The target is an anti-sigma factor antagonist from a Leptospiraceae bacterium. Its site combines a hydrophobic patch on neighboring helices with more polar loops and charged residues around the rim.

Target sequence: MSDSSLSIQKQESGGVTIVKVAGKLDAKTAPGLNNELKGLIAVGKVKLVIDMSGVSYIASAGVGTLKANLVAAKKASGDLRLAGLTSEVRDVLDVLGFTKLFVVTPSVADAMNGL

Starting binder: SLTLLERILRILEVLMRREGDDPEAREAAFNLQIETMRDNGLSEEEFERFEKRFAELSAEWDEELRREREEQ

The two are predicted to dock like this:
């Protein structure tokens, strides 16, 4: 029995969809987040802020999910921004060289600026 | 002064140490690095070196997991 879990909560604010994620973002949980993000983009919600403040761990599958949906959102003339990275998650993105692909901000409010 | 391939191989080693006990996680780590290699136009020889290293790291994990099962 796996103890990997992820909660996903969505909120709309000013034309931006805020996706609050908490738990571990790994090979077991990334598909659920991928399904949620792809679904949002498919219905035209392409201005996305991922509130990462509750994410304690990220693995390659999670990074891949974020990157794939960034690409999809940008292709649809939107964006996918990351807010509130924990130090563990930021370190992983830095090592992989993916931090610069995203707009990364301390808070959701900062990420919403200019969307 | 590492080459791009050498940096990619070092990153793969880090990811495999973190996640390599799960075959699905290995595939995700592999795919992330393959995307970087494609984006930067690495050669067929460089892809072969990467794939060989991935197979080596995967085999090391398979052996480690086999030993752990035998010790239980």
């Amino acid at each position: 029995m796996s103890d990997s879990s992820l909660s996903i909560q969505k909120q709309e604010s000013g034309g931006v969809t805020i996706v609050k994620v908490a738990g571990k973002l790994d090979a077991k949980t990334a598909p659920g987040l991928n399904n949620e993000l792809k679904g949002l983009i498919a219905v035209g919600k392409v201005k996305l802020v991922i509130d990462m403040s509750g994410v304690s761990y990220i693995a390659s599958a999670g990074v891949g999910t974020l990157k794939a949906n960034l690409v999809a959102a940008k292709k649809a003339s939107g964006d996918l921004r990351l807010a509130g990275l924990t130090s563990e998650v930021r370190d992983v993105l830095d090592v992989l060289g993916f931090t610069k692909l995203f707009v990364v901000t301390p808070s959701v409010a900062d990420a919403m600026n200019g969307l | 002064s590492l080459t791009l391939l050498e940096r990619i191989l070092r990153i793969l080693e880090v990811l495999m140490r973190r996640e390599g006990d799960d075959p699905e996680a290995r595939e995700a780590a592999f795919n992330l690095q393959i995307e970087t290699m494609r984006d930067n136009g690495l050669s067929e020889e460089e892809f072969e070196r990467f794939e060989k290293r991935f197979a080596e790291l995967s085999a090391e994990w398979d052996e480690e997991l086999r030993r752990e099962r035998e010790e239980q």

The binder meets the site with two helices. From helix 1, I11 and L15 rest on target L96, R18 pairs with target E88, and E19 hydrogen-bonds to target S60. From helix 2, A28 and L32 lie against target S60 and its neighbors, while E35 pairs with target K67.

All structures and mutational effects here are computed predictions, with nothing measured. Each variant mutates the running best, initially the starting binder, and is compared with it.

## Variant 1

What does R7K/I8L/D22N do to the starting binder?

Predicted affinity falls. Positions 7 and 8 make no steady contact before or after. In the binder's loop, neutral N22 cannot keep the salt bridge from D22 to target K28, which is the likeliest cost.

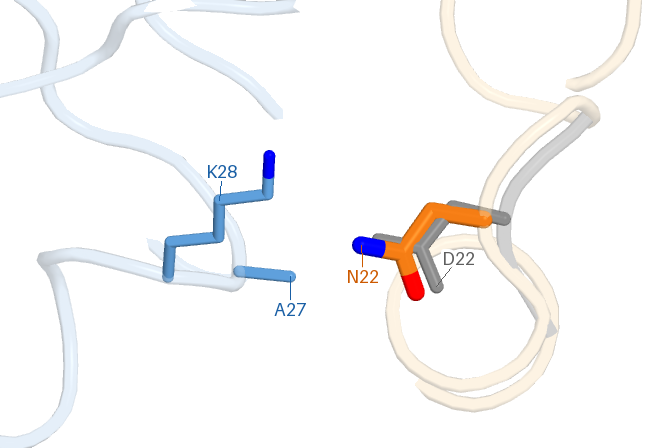
D22N near target A27 and K28, with the old side chain gray, the new one orange and target residues blue. Throughout, dashed lines are the polar contacts of just the one model drawn; only those that persist from model to model count as bonds in the text.

## Variant 2

How does the binder respond to L15N/E19S/A28S/A29S?

Predicted affinity falls sharply, and the binder cannot be placed reliably. L15 covered target L96, E19 hydrogen-bonded to target S60, and A28 sat against target S60 and A61. Small polar replacements probably offer too little greasy surface and reach.

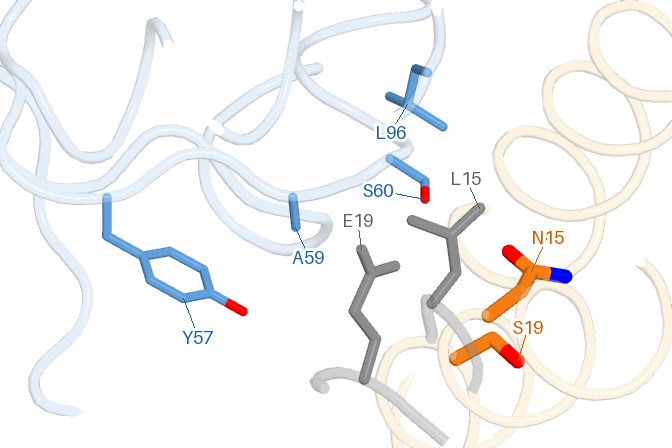
E19S and L15N, overlaid on the earlier pose, with target Y57, A59, S60 and L96.

## Variant 3

What follows from I11Q/R18I/E19R/A29Q?

There is a large fall in predicted affinity, leaving no trustworthy pose. Q11 puts a polar group where I11 met target L96, I18 cannot pair with target E88, and R19 reverses the charge beside target S60. Any of these could contribute.

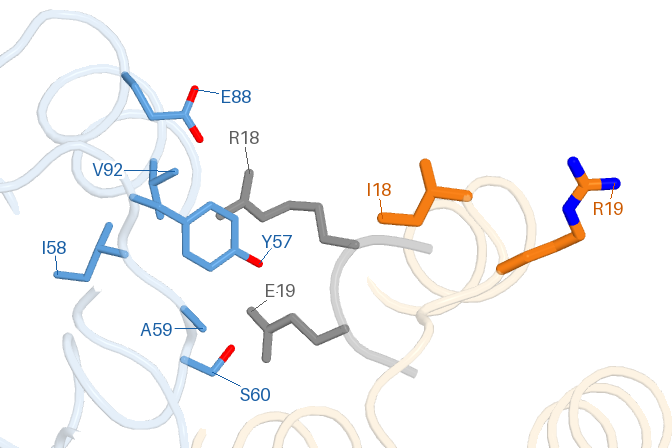
R18I and E19R, overlaid on the earlier pose, with target Y57, I58, S60 and E88.

## Variant 4

Does L15A/E19L/A28Q/L32F change the fit?

Predicted affinity falls steeply, and the binder docks differently. L19, Q28 and F32 gather around target L96, while A15 moves to target V92 and V95. Positions 19, 28 and 32 all leave target S60, suggesting that the new contacts are a poor substitute for that anchorage.

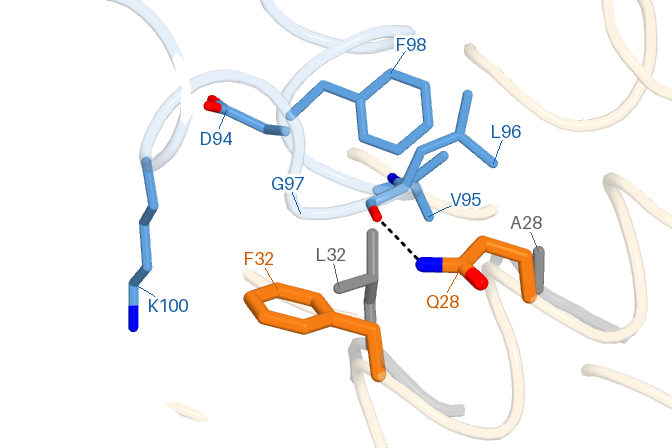
L32F and A28Q by target L96, G97 and K100, with the old binder overlaid on the new pose.

## Variant 5

What happens with L15V/R18G?

Predicted affinity falls a long way, and the pose becomes uncertain. Valine has less reach than the leucine that met target L96. Glycine gives up the side chain with which R18 engaged target Y57, I58 and E88, and may also loosen helix 1.

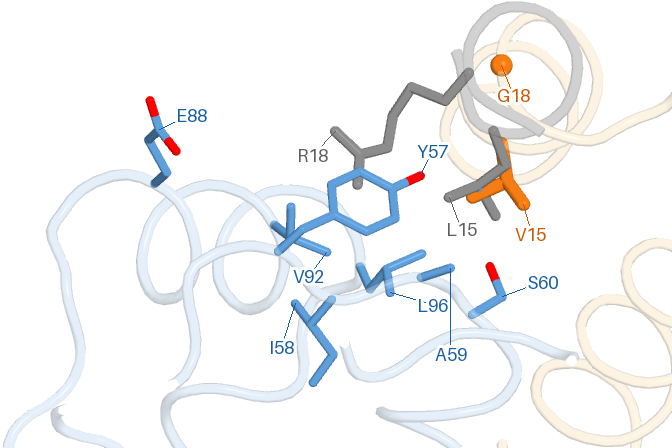
R18G and L15V near target Y57, I58, E88 and L96.

## Variant 6

How does R7K/L15W/R17A/R18H compare with the starting binder?

Predicted affinity rises, and this becomes the running best. The pose shifts. W15 keeps leucine's contact with target L96, spreads across target Y57, A59 and S60, and hydrogen-bonds to the backbone of target I58. A broad ring with a hydrogen-bond donor plausibly suits this boundary between greasy helix and exposed loop, though its effect is not isolated.

H18 retains target Y57 but lacks the salt bridge to target E88. K7 now reaches target V95, and A17 stays clear. Binder E19 trades its bonds to target S60 for one to the backbone of target A27.

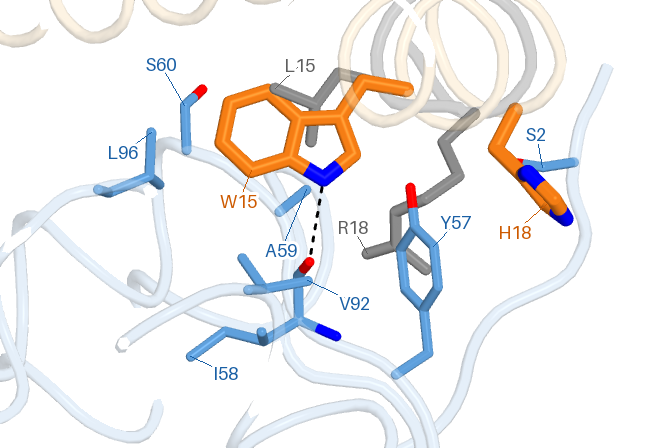
R18H and L15W by target Y57, I58, S60 and L96, with the old binder overlaid on the new pose.

## Variant 7

What comes of adding I8L/A28L?

Predicted affinity rises, so both mutations carry forward. I8 only grazed target V95, whereas L8 settles against it. On helix 2, L28 covers target S60 and A61, which alanine scarcely reached in this pose. The leucines appear to fill gaps at the edges of the interface. Binder E19 also regains a hydrogen bond to target S60.

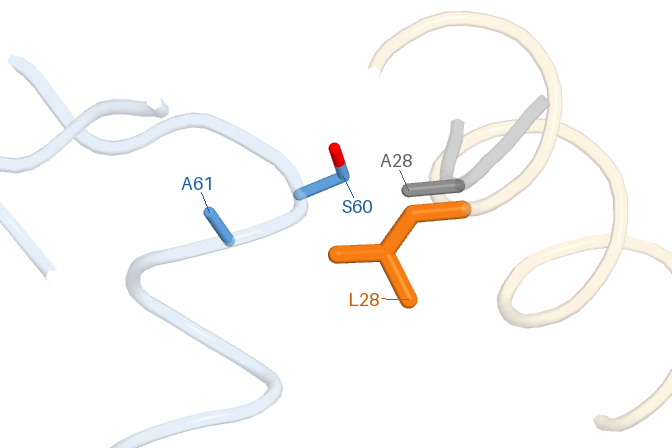
A28L beside target S60 and A61.

## Variant 8

Where does A25L/L28Q/A29S leave the design?

The variant falls below the running best in predicted affinity. Q28 merely brushes target S60 and A61, and L25 meets target A27 but loses the backbone hydrogen bond from A25 to target S60. Binder H18 also lets go of target D26. A new bond from S29 to target S60 apparently cannot compensate.

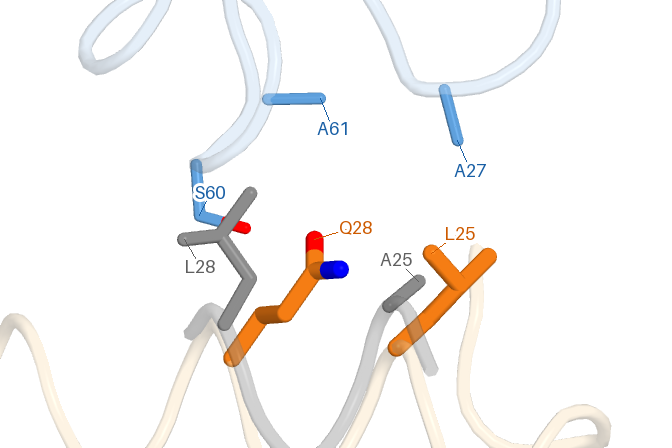
L28Q and A25L with target A27, S60 and A61.

## Variant 9

What is the effect of L4N/L8E/E19K/E35Q?

Predicted affinity falls heavily, with no dependable pose. E8 brings charge to the position that covered target V95, and Q35 cannot form a salt bridge with target K67. K19 replaces an acid that accepted hydrogen bonds from target A27 and S60, a role lysine's side chain cannot fill.

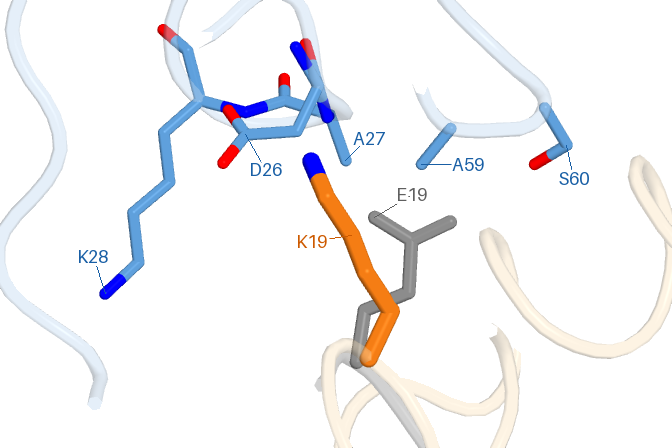
E19K, overlaid on the earlier pose, with target D26, A27, K28 and S60.

## Variant 10

How does L8K/A29V/L32F/T36L fare?

A large fall in predicted affinity follows. F32 and L36 both reach target F98, but K8 largely withdraws from target V95, and L36 lacks threonine's hydrogen bond to the backbone of target L96. V29 changes little. Binder L28 also comes off target S60 and A61, so the added bulk may unseat helix 2.

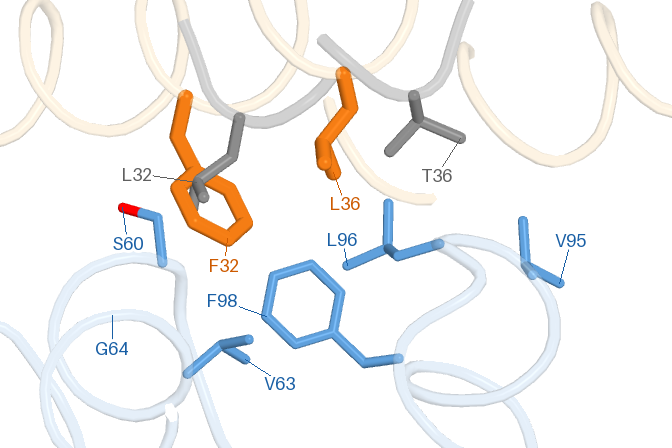
L32F and T36L among target S60, V63, L96 and F98.

## Variant 11

What do the aromatic rings of L4F/T36W bring?

Predicted affinity falls markedly. W36 preserves both the packing and the backbone hydrogen bond at target L96, while F4 loses only a glancing contact with target V95. These local changes explain little. Elsewhere, binder L8 leaves target V95 and binder H18 leaves target D26, hinting that helix 1 is displaced.

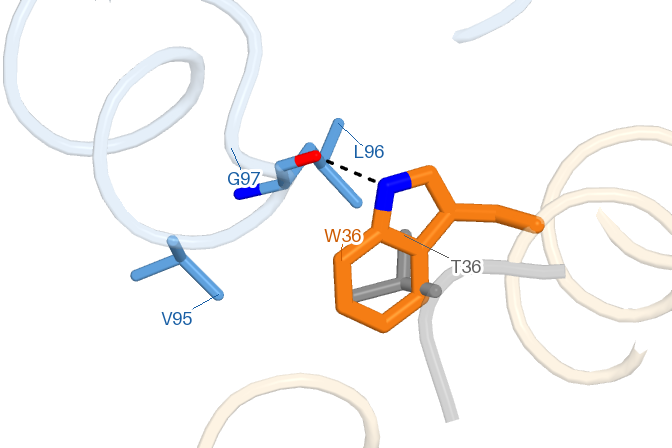
T36W next to target V95, L96 and G97.

## Variant 12

What results from H18E/L32F/E35K?

Predicted affinity falls. E18 keeps target Y57 and exchanges histidine's hydrogen bond to target D26 for a salt bridge with target K24. F32 again reaches target F98. K35, however, cannot pair with the like-charged target K67, and binder E19 loses its bond to target S60. Those losses may outweigh the gains.

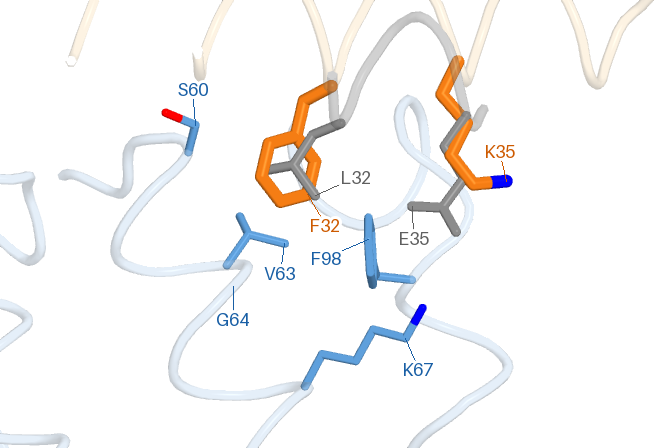
L32F and E35K near target V63, K67 and F98.

## Variant 13

How does V14R/E19D/L32I affect the interface?

Predicted affinity rises, making this the running best. R14 gives up valine's contact with target Y57 and forms a salt bridge with target E88, the partner once held by R18. I32 keeps target S60 and V63 and adds target L96.

The shorter D19 loses target S60 but holds the backbone of target A27, despite lying near the like-charged target D26. The new ion pair and fuller packing are plausible sources of the gain, though neither is tested alone.

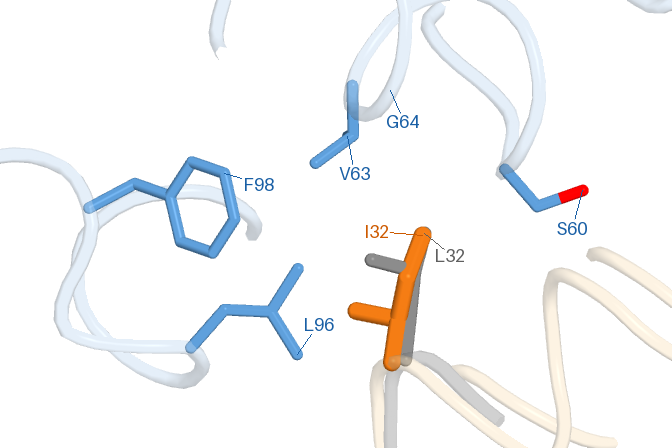
L32I among target S60, V63 and L96.

## Variant 14

What happens when W15L/H18L is introduced?

Predicted affinity falls drastically, and no reliable pose emerges. W15 spanned target A59, S60, V63 and L96 and bonded to the backbone of target I58, while H18 bonded to target D26. Leucine side chains can make neither hydrogen bond. L15 worked alongside R18 in the starting pose, so context probably matters.

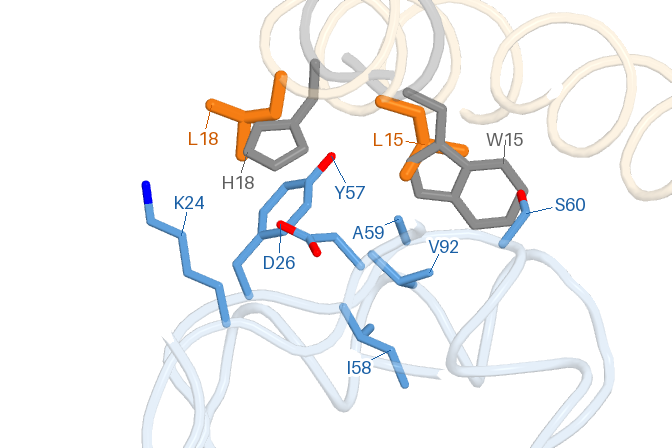
W15L and H18L with target D26, Y57, I58 and S60.

## Variant 15

What does L8F/I11H/L28M do?

Predicted affinity falls far below the running best. F8 moves from target V95 to L96, while H11 and M28 keep their predecessors' partners. The contacts do not explain so large a change, although polar histidine may suit target V92 and V95 less well than isoleucine.

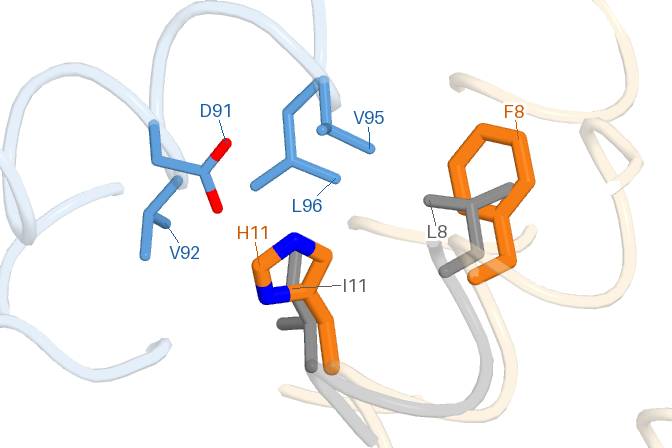
I11H and L8F by target V92, V95 and L96.

## Variant 16

How does the design take I11L/D19F?

The fall in predicted affinity is large. L11 keeps target V92 but swaps V95 for L96. F19 lies on target A59 and cannot accept aspartate's hydrogen bond from target A27. Binder A25 also loses its bond to target S60, suggesting a looser grip around the target's loops.

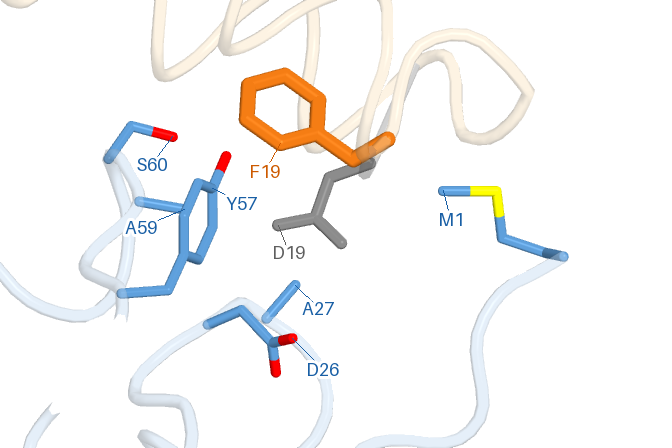
D19F near target D26, A27, A59 and S60.

## Variant 17

What is the outcome of W15I/T36L?

Predicted affinity falls sharply, and the binder's placement is unresolved. Isoleucine lacks tryptophan's breadth and its donor for the backbone of target I58. Leucine likewise lacks the hydroxyl that T36 offered to the backbone of target L96. Hydrophobicity alone seems insufficient, though the two effects cannot be separated.

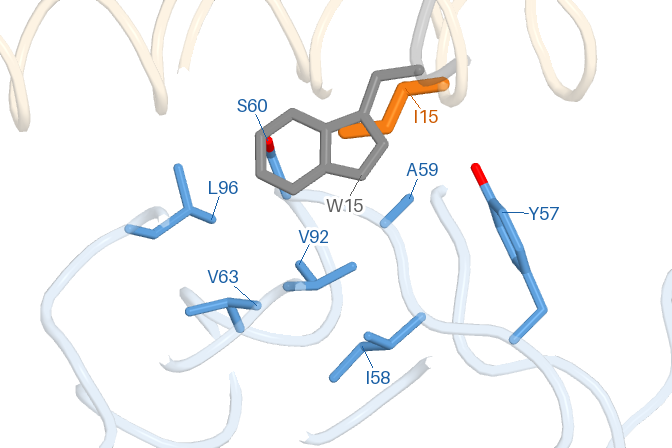
W15I with target I58, A59, S60, V63 and L96.

## Variant 18

What changes with L4T/L28F/I32V/Q33N?

Predicted affinity falls steeply. F28 only skims target S60 and A61, and the smaller V32 keeps target L96 but loses S60 and V63. Positions 4 and 33 had little contact to lose. Binder D19 and A25 also shed their hydrogen bonds, so helix 2 may need closely matched shapes to seat this region.

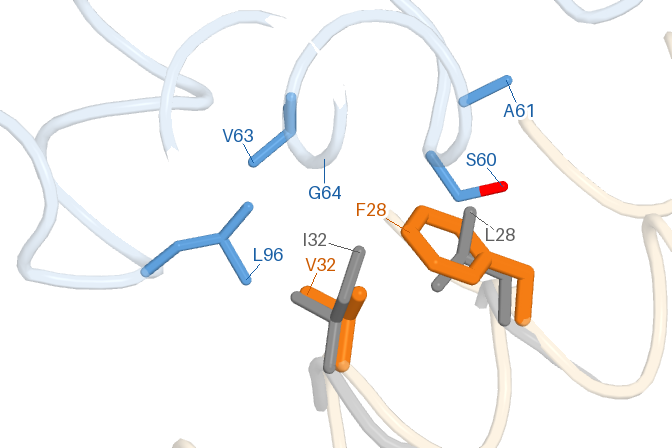
I32V and L28F against target S60, A61, V63 and L96.

## Variant 19

How does R14F/D19E/A29I/E35A compare?

Predicted affinity falls by a wide margin. F14 meets target Y57 and E19 regains target S60, while I29 stays marginal. However, F14 and A35 give up the salt bridges to target E88 and K67, and binder H18 releases target D26. Since earlier running bests carried E19, the lost ion pairs are likelier causes.

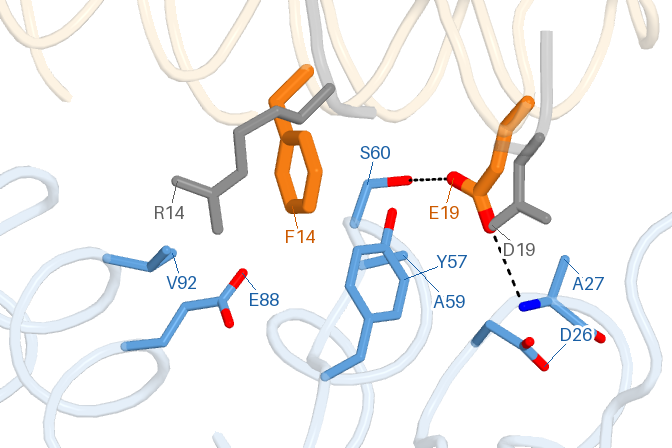
D19E and R14F with target A27, Y57, S60 and E88.

## The overall best

Variant 13 is the overall best, with a confidently modelled interface and predicted affinity far above the start. It carries R7K/I8L/V14R/L15W/R17A/R18H/E19D/A28L/L32I.

Final binder: SLTLLEKLLRILERWMAHDGDDPEARELAFNIQIETMRDNGLSEEEFERFEKRFAELSAEWDEELRREREEQ

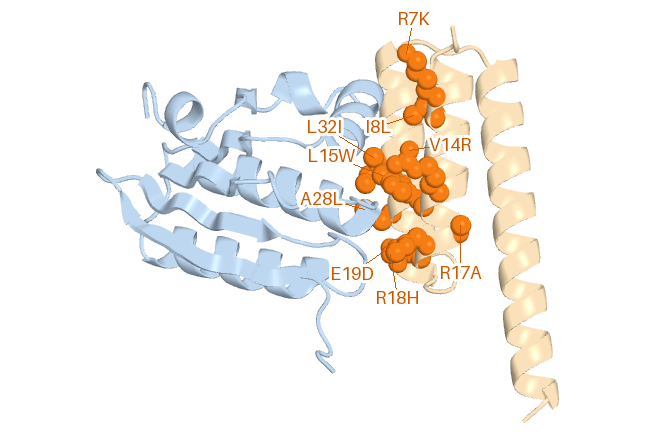
The whole final complex, with the target pale blue, the binder pale orange and side chains that differ from the start as orange spheres.

## What this target wants

The predictions favor tryptophan at binder position 15, spanning the patch from target A59 to L96 and bonding to the backbone of target I58. Around it they favor medium aliphatic side chains: L8 and I11 over target V95 and V92, L28 over target S60 and A61, and I32 over target V63 and L96.

At the rim, the favored design has complementary charges, with binder R14 facing target E88 and binder E35 facing target K67. It also makes hydrogen bonds from binder H18 to target D26, from an acid at 19 to the backbone of target A27, from the backbone of A25 to target S60, and from T36 to the backbone of target L96.

Because mutations came in groups, each preference is an inference. The predictions argue against shrinking position 15, removing the acid at 19 or 35, placing polar residues at 8, 11 or 28, and putting phenylalanine at 28 or 32. They favor side chains that fit the site while preserving their neighbors' contacts.